A site rich in lysine, arginine and asparagine is a difficult one to grip. Its side chains are flexible and comfortable in water, so a binder must repay the cost of every polar group it buries. This was the problem posed by the negative modulator of initiation of replication from Orbaceae, where the site consisted mostly of loops, with short stretches of helix.

The target sequence, possibly one domain of the protein, was: MKTIEIDDELYHYIASQTQHIGESASSILRRLLKCETTTVPSMVVANVASQTSIKLPATSLLSLIHHSNYIDEKKTVNRFLMLLSALYQENSSRFSLAATSLHGSKRRYLATDEKSLIDTGNNTKPKAIPDTPYWVVTNNNSARKSYILKTIMDNMELSPSIITTVLDNFIAKAGE

The starting design, a 63-residue minibinder, was: QDDLIFVSAQIIAEGGIYTLTISEDGEAYPETETFKTRSELLAFFKEYIDDNIEVARERRAAQ

Here is the predicted structure of the unmutated complex.
Amino acid sequence: MKTIEIDDELYHYIASQTQHIGESASSILRRLLKCETTTVPSMVVANVASQTSIKLPATSLLSLIHHSNYIDEKKTVNRFLMLLSALYQENSSRFSLAATSLHGSKRRYLATDEKSLIDTGNNTKPKAIPDTPYWVVTNNNSARKSYILKTIMDNMELSPSIITTVLDNFIAKAGE
Amino acid sequence: QDDLIFVSAQIIAEGGIYTLTISEDGEAYPETETFKTRSELLAFFKEYIDDNIEVARERRAAQ
Repeated sequence: MKTIEIDDELYHYIASQTQHIGESASSILRRLLKCETTTVPSMVVANVASQTSIKLPATSLLSLIHHSNYIDEKKTVNRFLMLLSALYQENSSRFSLAATSLHGSKRRYLATDEKSLIDTGNNTKPKAIPDTPYWVVTNNNSARKSYILKTIMDNMELSPSIITTVLDNFIAKAGE
Repeated sequence: QDDLIFVSAQIIAEGGIYTLTISEDGEAYPETETFKTRSELLAFFKEYIDDNIEVARERRAAQ
């Protein structure tokens, strides 16, 4: 269970909605948001075929994380979109294959159609990935964004050292 | 425990617009989204919270 920091006003509102002694904040929030999920579905992990033997050099991806446009971008969501765009430009065929296997237990993260992202979840604000035909959900924390990036990079078979370098950079800047 | 992510959320209703700002621990430039209705904001926020719960479960399952 993750800890959520909320301001005093929201905290008092949530606490005022307690109906049972010892009721968890999660229980209160599920009731207030009219969540009817009875179980948490297991995560489905897409498996990339092992017959591919050549790792992508990721030249434009490494170029991006050292470029002033990326370094100076303060918003985590904008850096996320820049990285996804660079991954597509690295190899659009491998990106498209990785995108088709990427999804959460309840919703799709990435699609060429904005409407399909809206229809499969409760988030209403997917964002277009620049210079690609793709849209991505962004109403998630940096850990989820990092998971999406890692899964795409793994499925595109980028080298582990490149994946680690890019993800460490992305996470470090998110914490600035 | 390396899965600790502190999140603060601020909701402002002003001028017929609902604004949600969600800040992760140590984040200087938090993301802000605007909505025409309270219901849209709460649905967006619920998806964010549910996903945070899923991230925590995935991390525990990987241990």

All structures and outcomes here were computed, with predicted complexes judged at their interfaces, and nothing was measured. Each mutant was made from the best binder so far, called the working design.

The first change was Y29->F, at a binder loop residue that lay against target K74. The mutant was predicted to bind about as tightly as the starting design and was not kept. The pose shifted, but phenylalanine still rested on K74, suggesting that the ring mattered more than the hydroxyl.

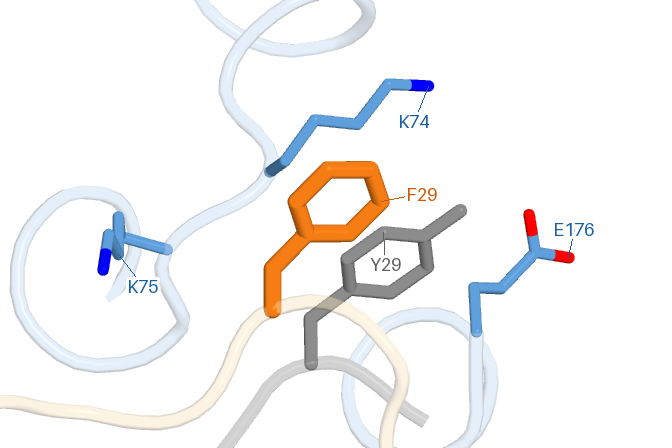
Y29->F with target K74, K75 and E176, showing the old side chain in gray, the new one in orange and target residues in blue. In every panel, a dashed line is a polar contact in that particular model; a bond that most other predictions lack is treated as absent in the text.

E31->R reversed a charge on the binder's third strand, where glutamate touched target V77 and hydrogen-bonded to its backbone. The predicted result was a large impairment, and the change was dropped. No reliable placement emerged for the binder. Arginine cannot accept a hydrogen bond from a backbone NH as a carboxylate can, which may explain the loss.

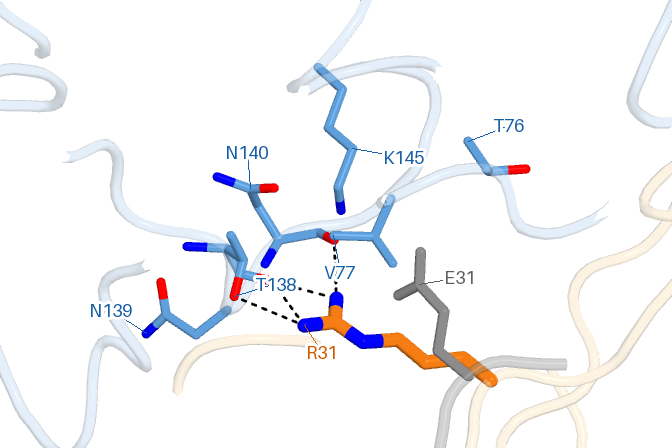
E31->R near target T76, V77, N139 and K145.

F44->W enlarged a ring on the binder's helix that sat against target K125 and N139. Binding was expected to increase, and this mutant became the working design. In a shifted pose, tryptophan kept both neighbors, added packing on target T124 and hydrogen-bonded to that residue's backbone, while its own backbone bonded to N139. Binder E40 and E47 also gained packing on target N123 and G121, respectively. The indole probably suited this polar loop by offering a broader face and an NH donor.

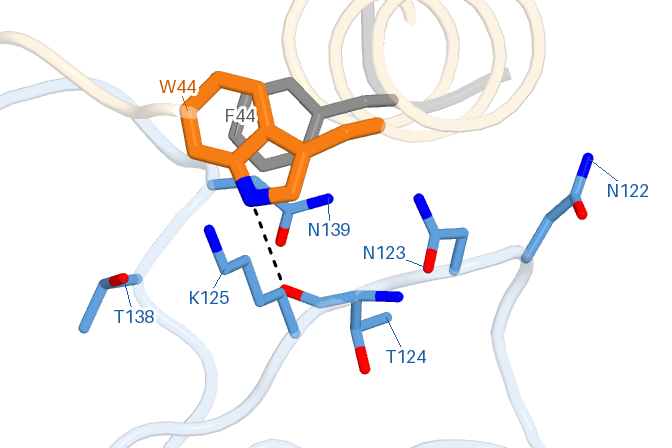
F44->W with target T124, K125 and N139.

E27->D and A43->Y came together. Binder E27, in a loop, only grazed target T76, A174 and E176, and A43, on the helix, only brushed N122 and N123. Modelled binding was about as strong as in the working design, so neither was kept. Aspartate found no lasting partner and tyrosine remained peripheral. Binder E47 gained a hydrogen bond to target N122, without evident benefit.

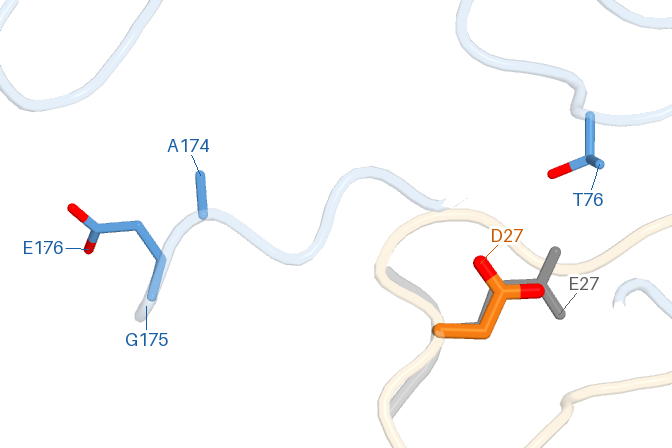
E27->D near target T76, A174 and E176.

The next mutant paired F35->Q with E47->N. On the third strand, binder F35 had leaned on target K125. On the helix, E47 had formed a salt bridge with target R107, packed against G121 and N122, and bonded to the N122 backbone. Predicted recognition was far poorer, and the pair was discarded. The binder could not be placed with confidence. Losing the ring, the charge or both could have been responsible.

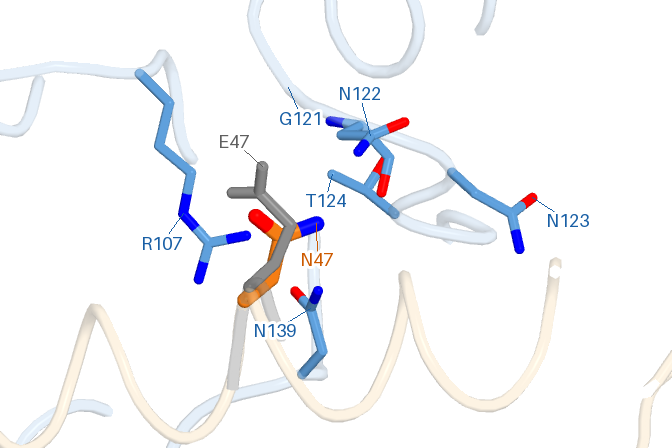
E47->N, overlaid on the earlier design's pose, with target R107, G121 and N122.

A28->F and Y48->E were also combined. Binder A28 shared a backbone hydrogen bond with target E176, and Y48, on the helix, lay across target N139, N140 and N141. This mutant was predicted to bind far more loosely and was rejected. It had no dependable pose. Glutamate is a poor substitute for a ring spread over neutral amides, although the added bulk at position 28 may also have hurt.

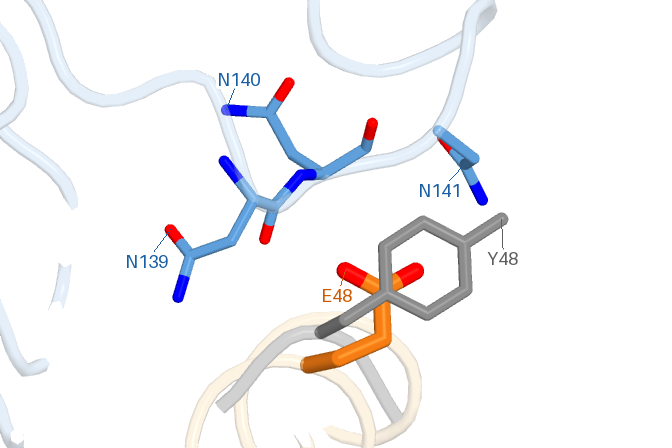
Y48->E, overlaid on the earlier design's pose, with target N139, N140 and N141.

Y29->F was then tried with W44 in place, the tyrosine still lying on target K74. It was a probable wash, and tyrosine stayed. Phenylalanine again preserved the contact, consistent with a dispensable hydroxyl.

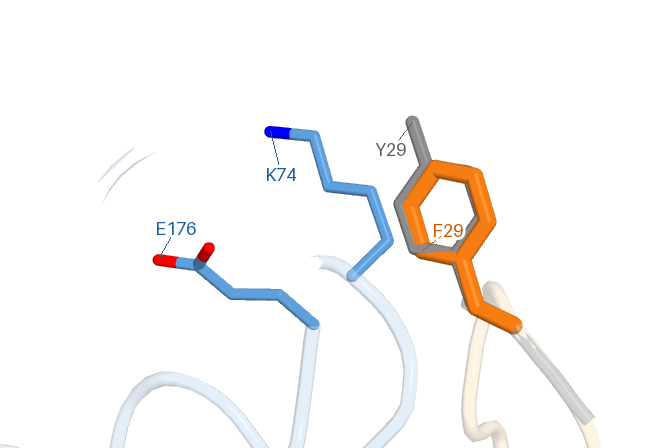
Y29->F beside target K74 and E176.

E58->A removed a carboxylate near the end of the binder's helix that formed a salt bridge with target R144. Binding was expected to decrease, so glutamate was retained. Alanine made no steady contact, and the pose moved. Binder D51 picked up hydrogen bonds to target Y109 and N140, but these apparently did not replace the lost charge pair.

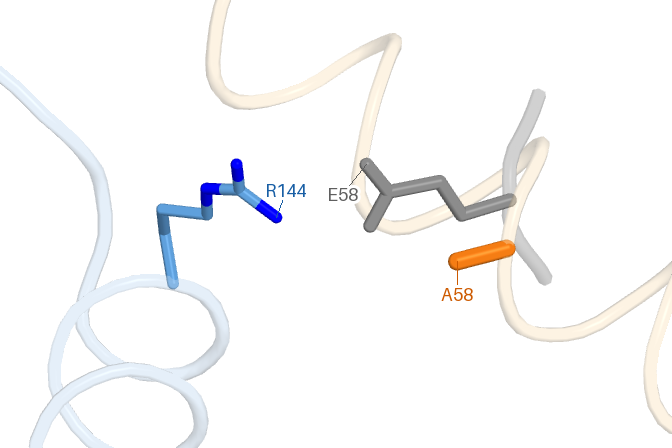
E58->A beside target R144.

E27->V returned to the loop glutamate that hovered near target T76, A174 and E176. Modelled binding was stronger, and V27 joined W44 in the working design. As the pose adjusted, valine packed on target I171, binder A28 met A174, and Y29 reached A172, while binder E24 lost its packing on target N141. A small hydrophobic residue probably suited this nonpolar patch better than either acid had.

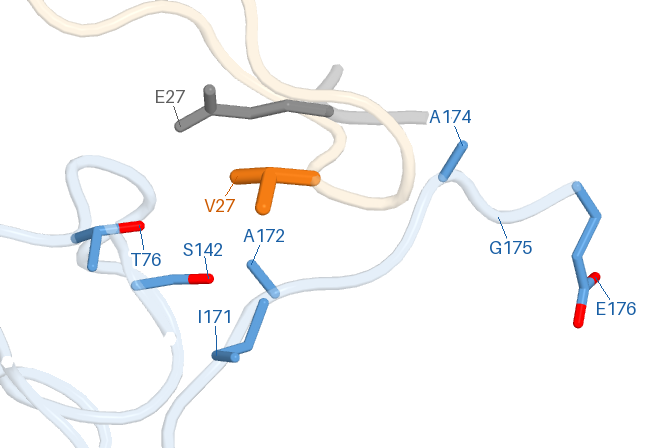
E27->V with target I171, A172, A174 and E176.

P30->K replaced a binder loop proline whose backbone hydrogen-bonded to target K75. Predicted recognition was poorer, and proline stayed. The lysine's backbone bonded to target K74 and T76 instead. Despite some new loop contacts, binder E31 and W44 lost their bonds to the backbones of target T76 and T124. Proline's rigidity may have held the loop in a useful shape, and extra positive charge beside two target lysines was unlikely to help.

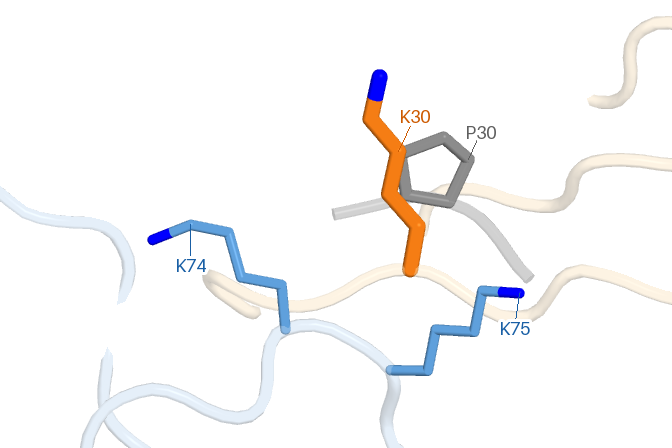
P30->K beside target K74 and K75.

E58->Y put an aromatic ring in place of the binder glutamate paired with target R144. The mutant was predicted to bind much more loosely and was dropped. Tyrosine found no stable contact. Binder D51 gained contacts with target R107 and Y109, while Y29 left A172. As with alanine, the missing charge was the likely cause, though the contacts did not explain why tyrosine fared so badly.

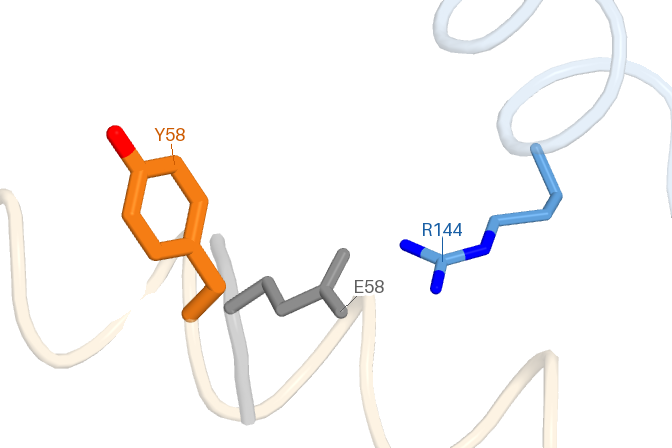
E58->Y beside target R144.

Y48->W enlarged the binder ring covering target N139, N140 and N141. The prediction was a wash, and the change was not adopted. Tryptophan kept that packing and bonded to the N140 backbone, and binder E54 gained a salt bridge with target K106. However, binder W44 lost its bond to target N139, and E47 lost its hold on G121 and the N122 backbone. The gains and losses seemed to cancel.

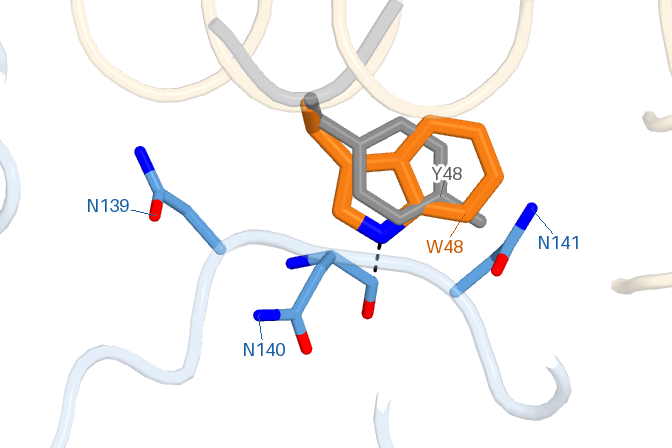
Y48->W against target N139, N140 and N141.

E24->T was combined with Y48->E. Binder E24, on the second strand, packed on target S142 and hydrogen-bonded to its side chain and backbone, while Y48 covered the target's three asparagines. Binding was expected to fall sharply, and neither change was kept. No trustworthy pose was found. Both mutants containing Y48->E had now fared badly, which cast suspicion on it, but it was never tested alone.

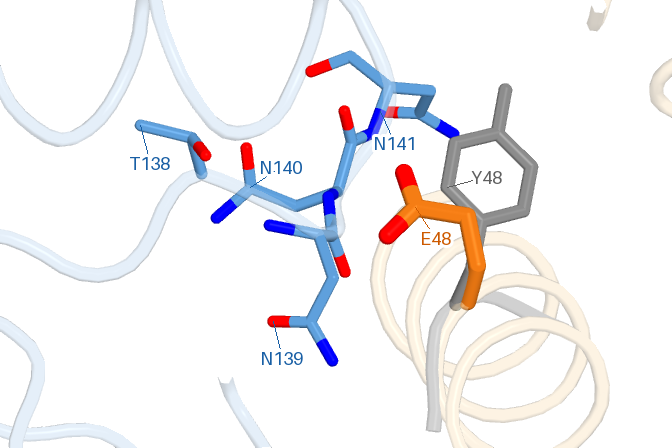
Y48->E, overlaid on the earlier design's pose, near target T138, N139, N140 and N141.

Y29->R replaced the binder ring that now touched both target K74 and A172. Modelled binding was weaker, so tyrosine remained. Arginine still lay on K74 and bonded to the backbone of target E73, but it also pressed against the like-charged R79. Binder V27, P30 and E31 lost contacts with target I171, K75 and T76, respectively. Repulsion may have unsettled a loop that either neutral ring could support.

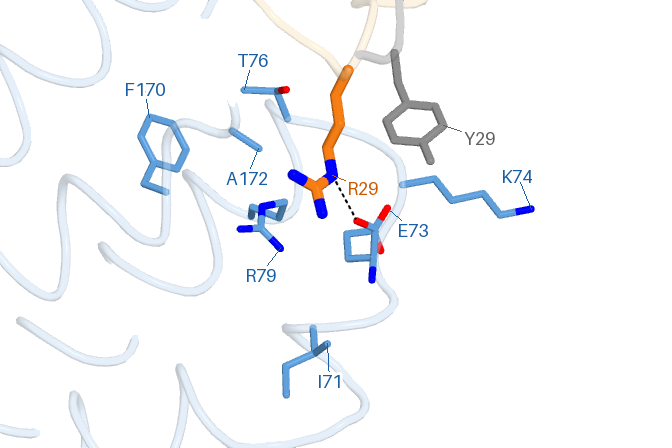
Y29->R with target E73, K74, R79 and A172.

T34->Y altered a residue on the binder's third strand whose backbone hydrogen-bonded to target K125. Predicted recognition was essentially intact, and without a gain the change was set aside. Tyrosine made the same bond, as might be expected of a contact that did not use the side chain.

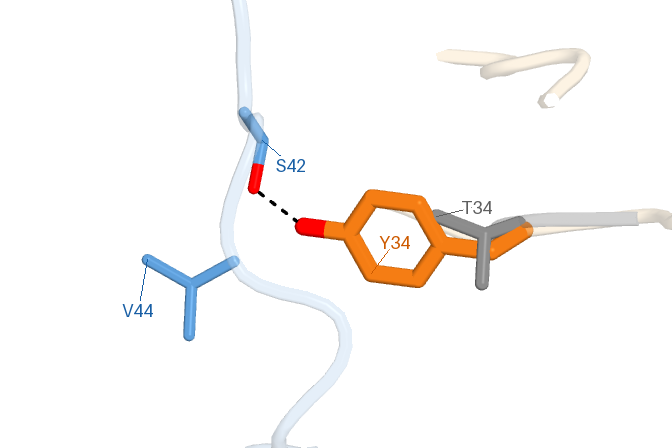
T34->Y, with the old binder overlaid on the new pose, near target S42 and V44.

E31->T and E47->Q removed two acids at once. Binder E31 packed on target T76 and V77 and bonded to both backbones and the T76 side chain. E47 paired with target R107 and held G121 and N122. The mutant was predicted to bind far more loosely and was discarded. Threonine only skimmed the target, whereas glutamine kept the N122 backbone bond and packed on R107 and N139, without a salt bridge. Binder V27 and P30 also lost their contacts. Damage at position 31 would agree with the arginine result, but the two changes could not be separated.

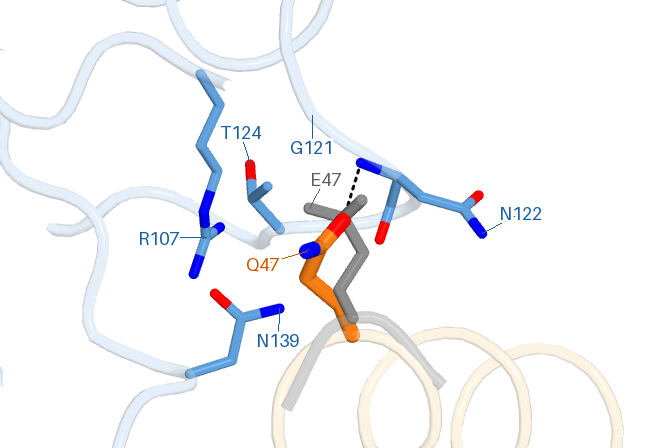
E47->Q with target R107, G121, N122 and N139.

E47->D came with N52->H, both on the binder's helix. E47 still bridged to target R107 and touched G121 and N122, while N52 by now made only glancing contact with target N141. The pair was a probable improvement, and both entered the working design. Aspartate gave up the salt bridge but kept the packing, hydrogen-bonding to the N122 side chain and the backbones of N122 and N123. Histidine bonded to N141. Binder A43 settled on target N122, and W44 traded T124 and its bond to N139 for packing on N123. A shorter acid may have fitted this loop more closely, but either change could have supplied the gain.

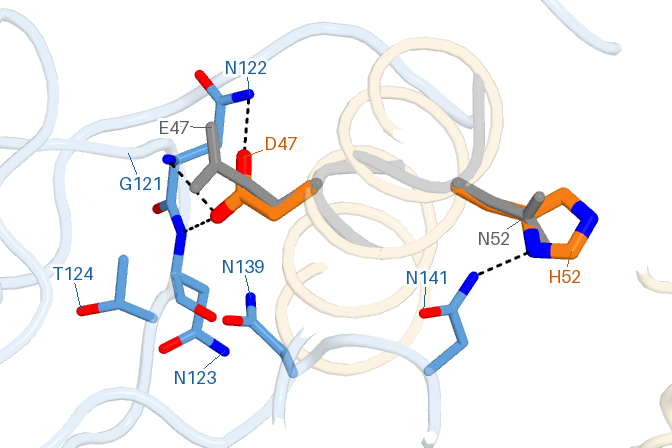
E47->D and N52->H, with the old binder overlaid on the new pose, near target G121, N122, N123 and N141.

Y48->W was revisited alongside D47 and H52, with tyrosine still spanning target N139, N140 and N141. Binding was expected to decrease, and tyrosine was kept. Tryptophan again bonded to the N140 backbone, but the pose shifted, and binder P30 and E31 lost their bonds to target K75 and the T76 and V77 backbones. The larger ring seemed to buy a local bond at a cost elsewhere, and that cost depended on the surrounding sequence.

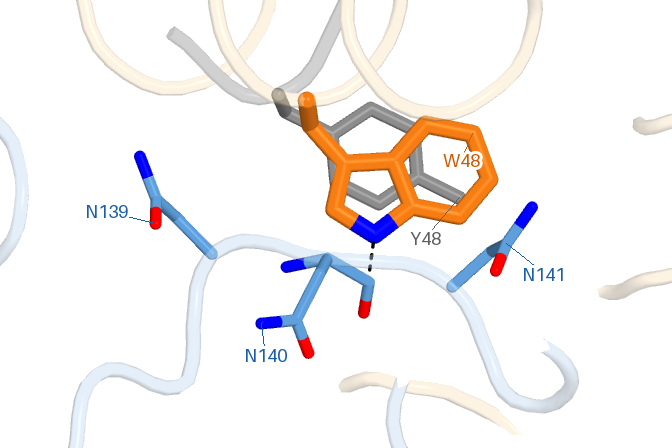
Y48->W with target N139, N140 and N141.

K46->D reversed a charge on the binder's helix, at a residue that scarcely reached target N122. Modelled binding was about as strong as in the working design, and lysine stayed. Aspartate was equally marginal, which probably explained the indifference.

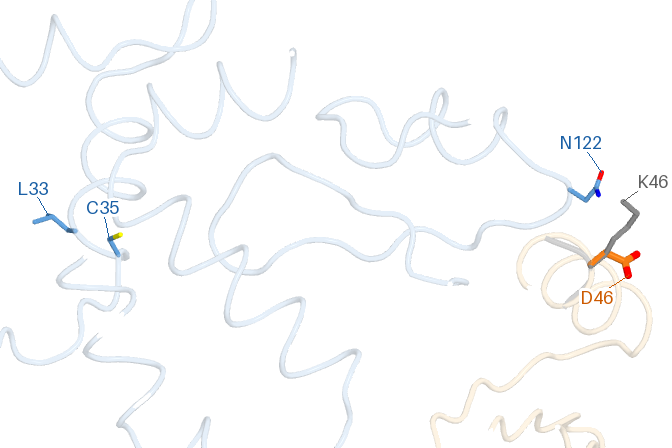
K46->D near target L33, C35 and N122.

The best design overall therefore carried E27->V, F44->W, E47->D and N52->H. It was predicted to bind far better than the start, with a confidently modelled interface.

Its sequence was: QDDLIFVSAQIIAEGGIYTLTISEDGVAYPETETFKTRSELLAWFKDYIDDHIEVARERRAAQ

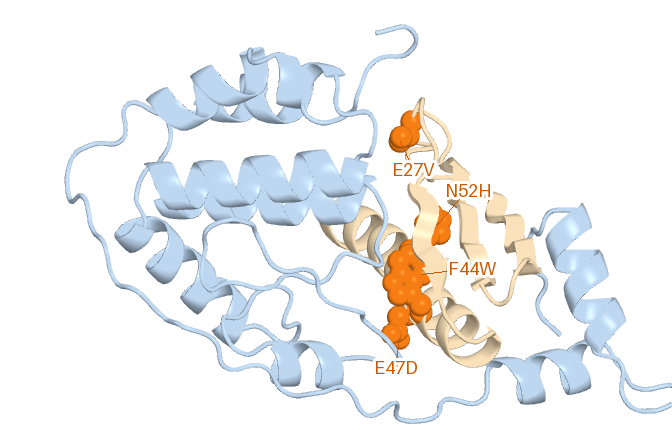
The final complex, with the target in pale blue, the binder in pale orange and side chains that differ from the start as orange spheres.

For this target, the predictions favored neutral rings on the lysines and asparagines: tyrosine or phenylalanine at binder position 29 against K74, tryptophan at 44 against N123, K125 and N139, and tyrosine at 48 across N139 to N141. They favored a small hydrophobic residue at 27 for target I171, proline at 30, glutamate at 31 for the T76 and V77 backbones, and glutamate at 58 for R144. Aspartate at 47, facing target G121 to N123, and histidine at 52, facing N141, were favored as a pair. Binder E24 on target S142, E33 on K125 and K127, and D51 and V55 on R144 also carried the interface, though none was changed alone. Positions 34, 43 and 46 tolerated the changes tried.

The predictions argued against positive charge at binder positions 29 to 31, against removing the acid at 58, and against enlarging the ring at 48. Less certainly, because the evidence came from paired changes, they disfavored an acid at 48 and a neutral amide at 47. A new hydrogen bond was a poor guide by itself, and was best weighed against what the rest of the interface gave up.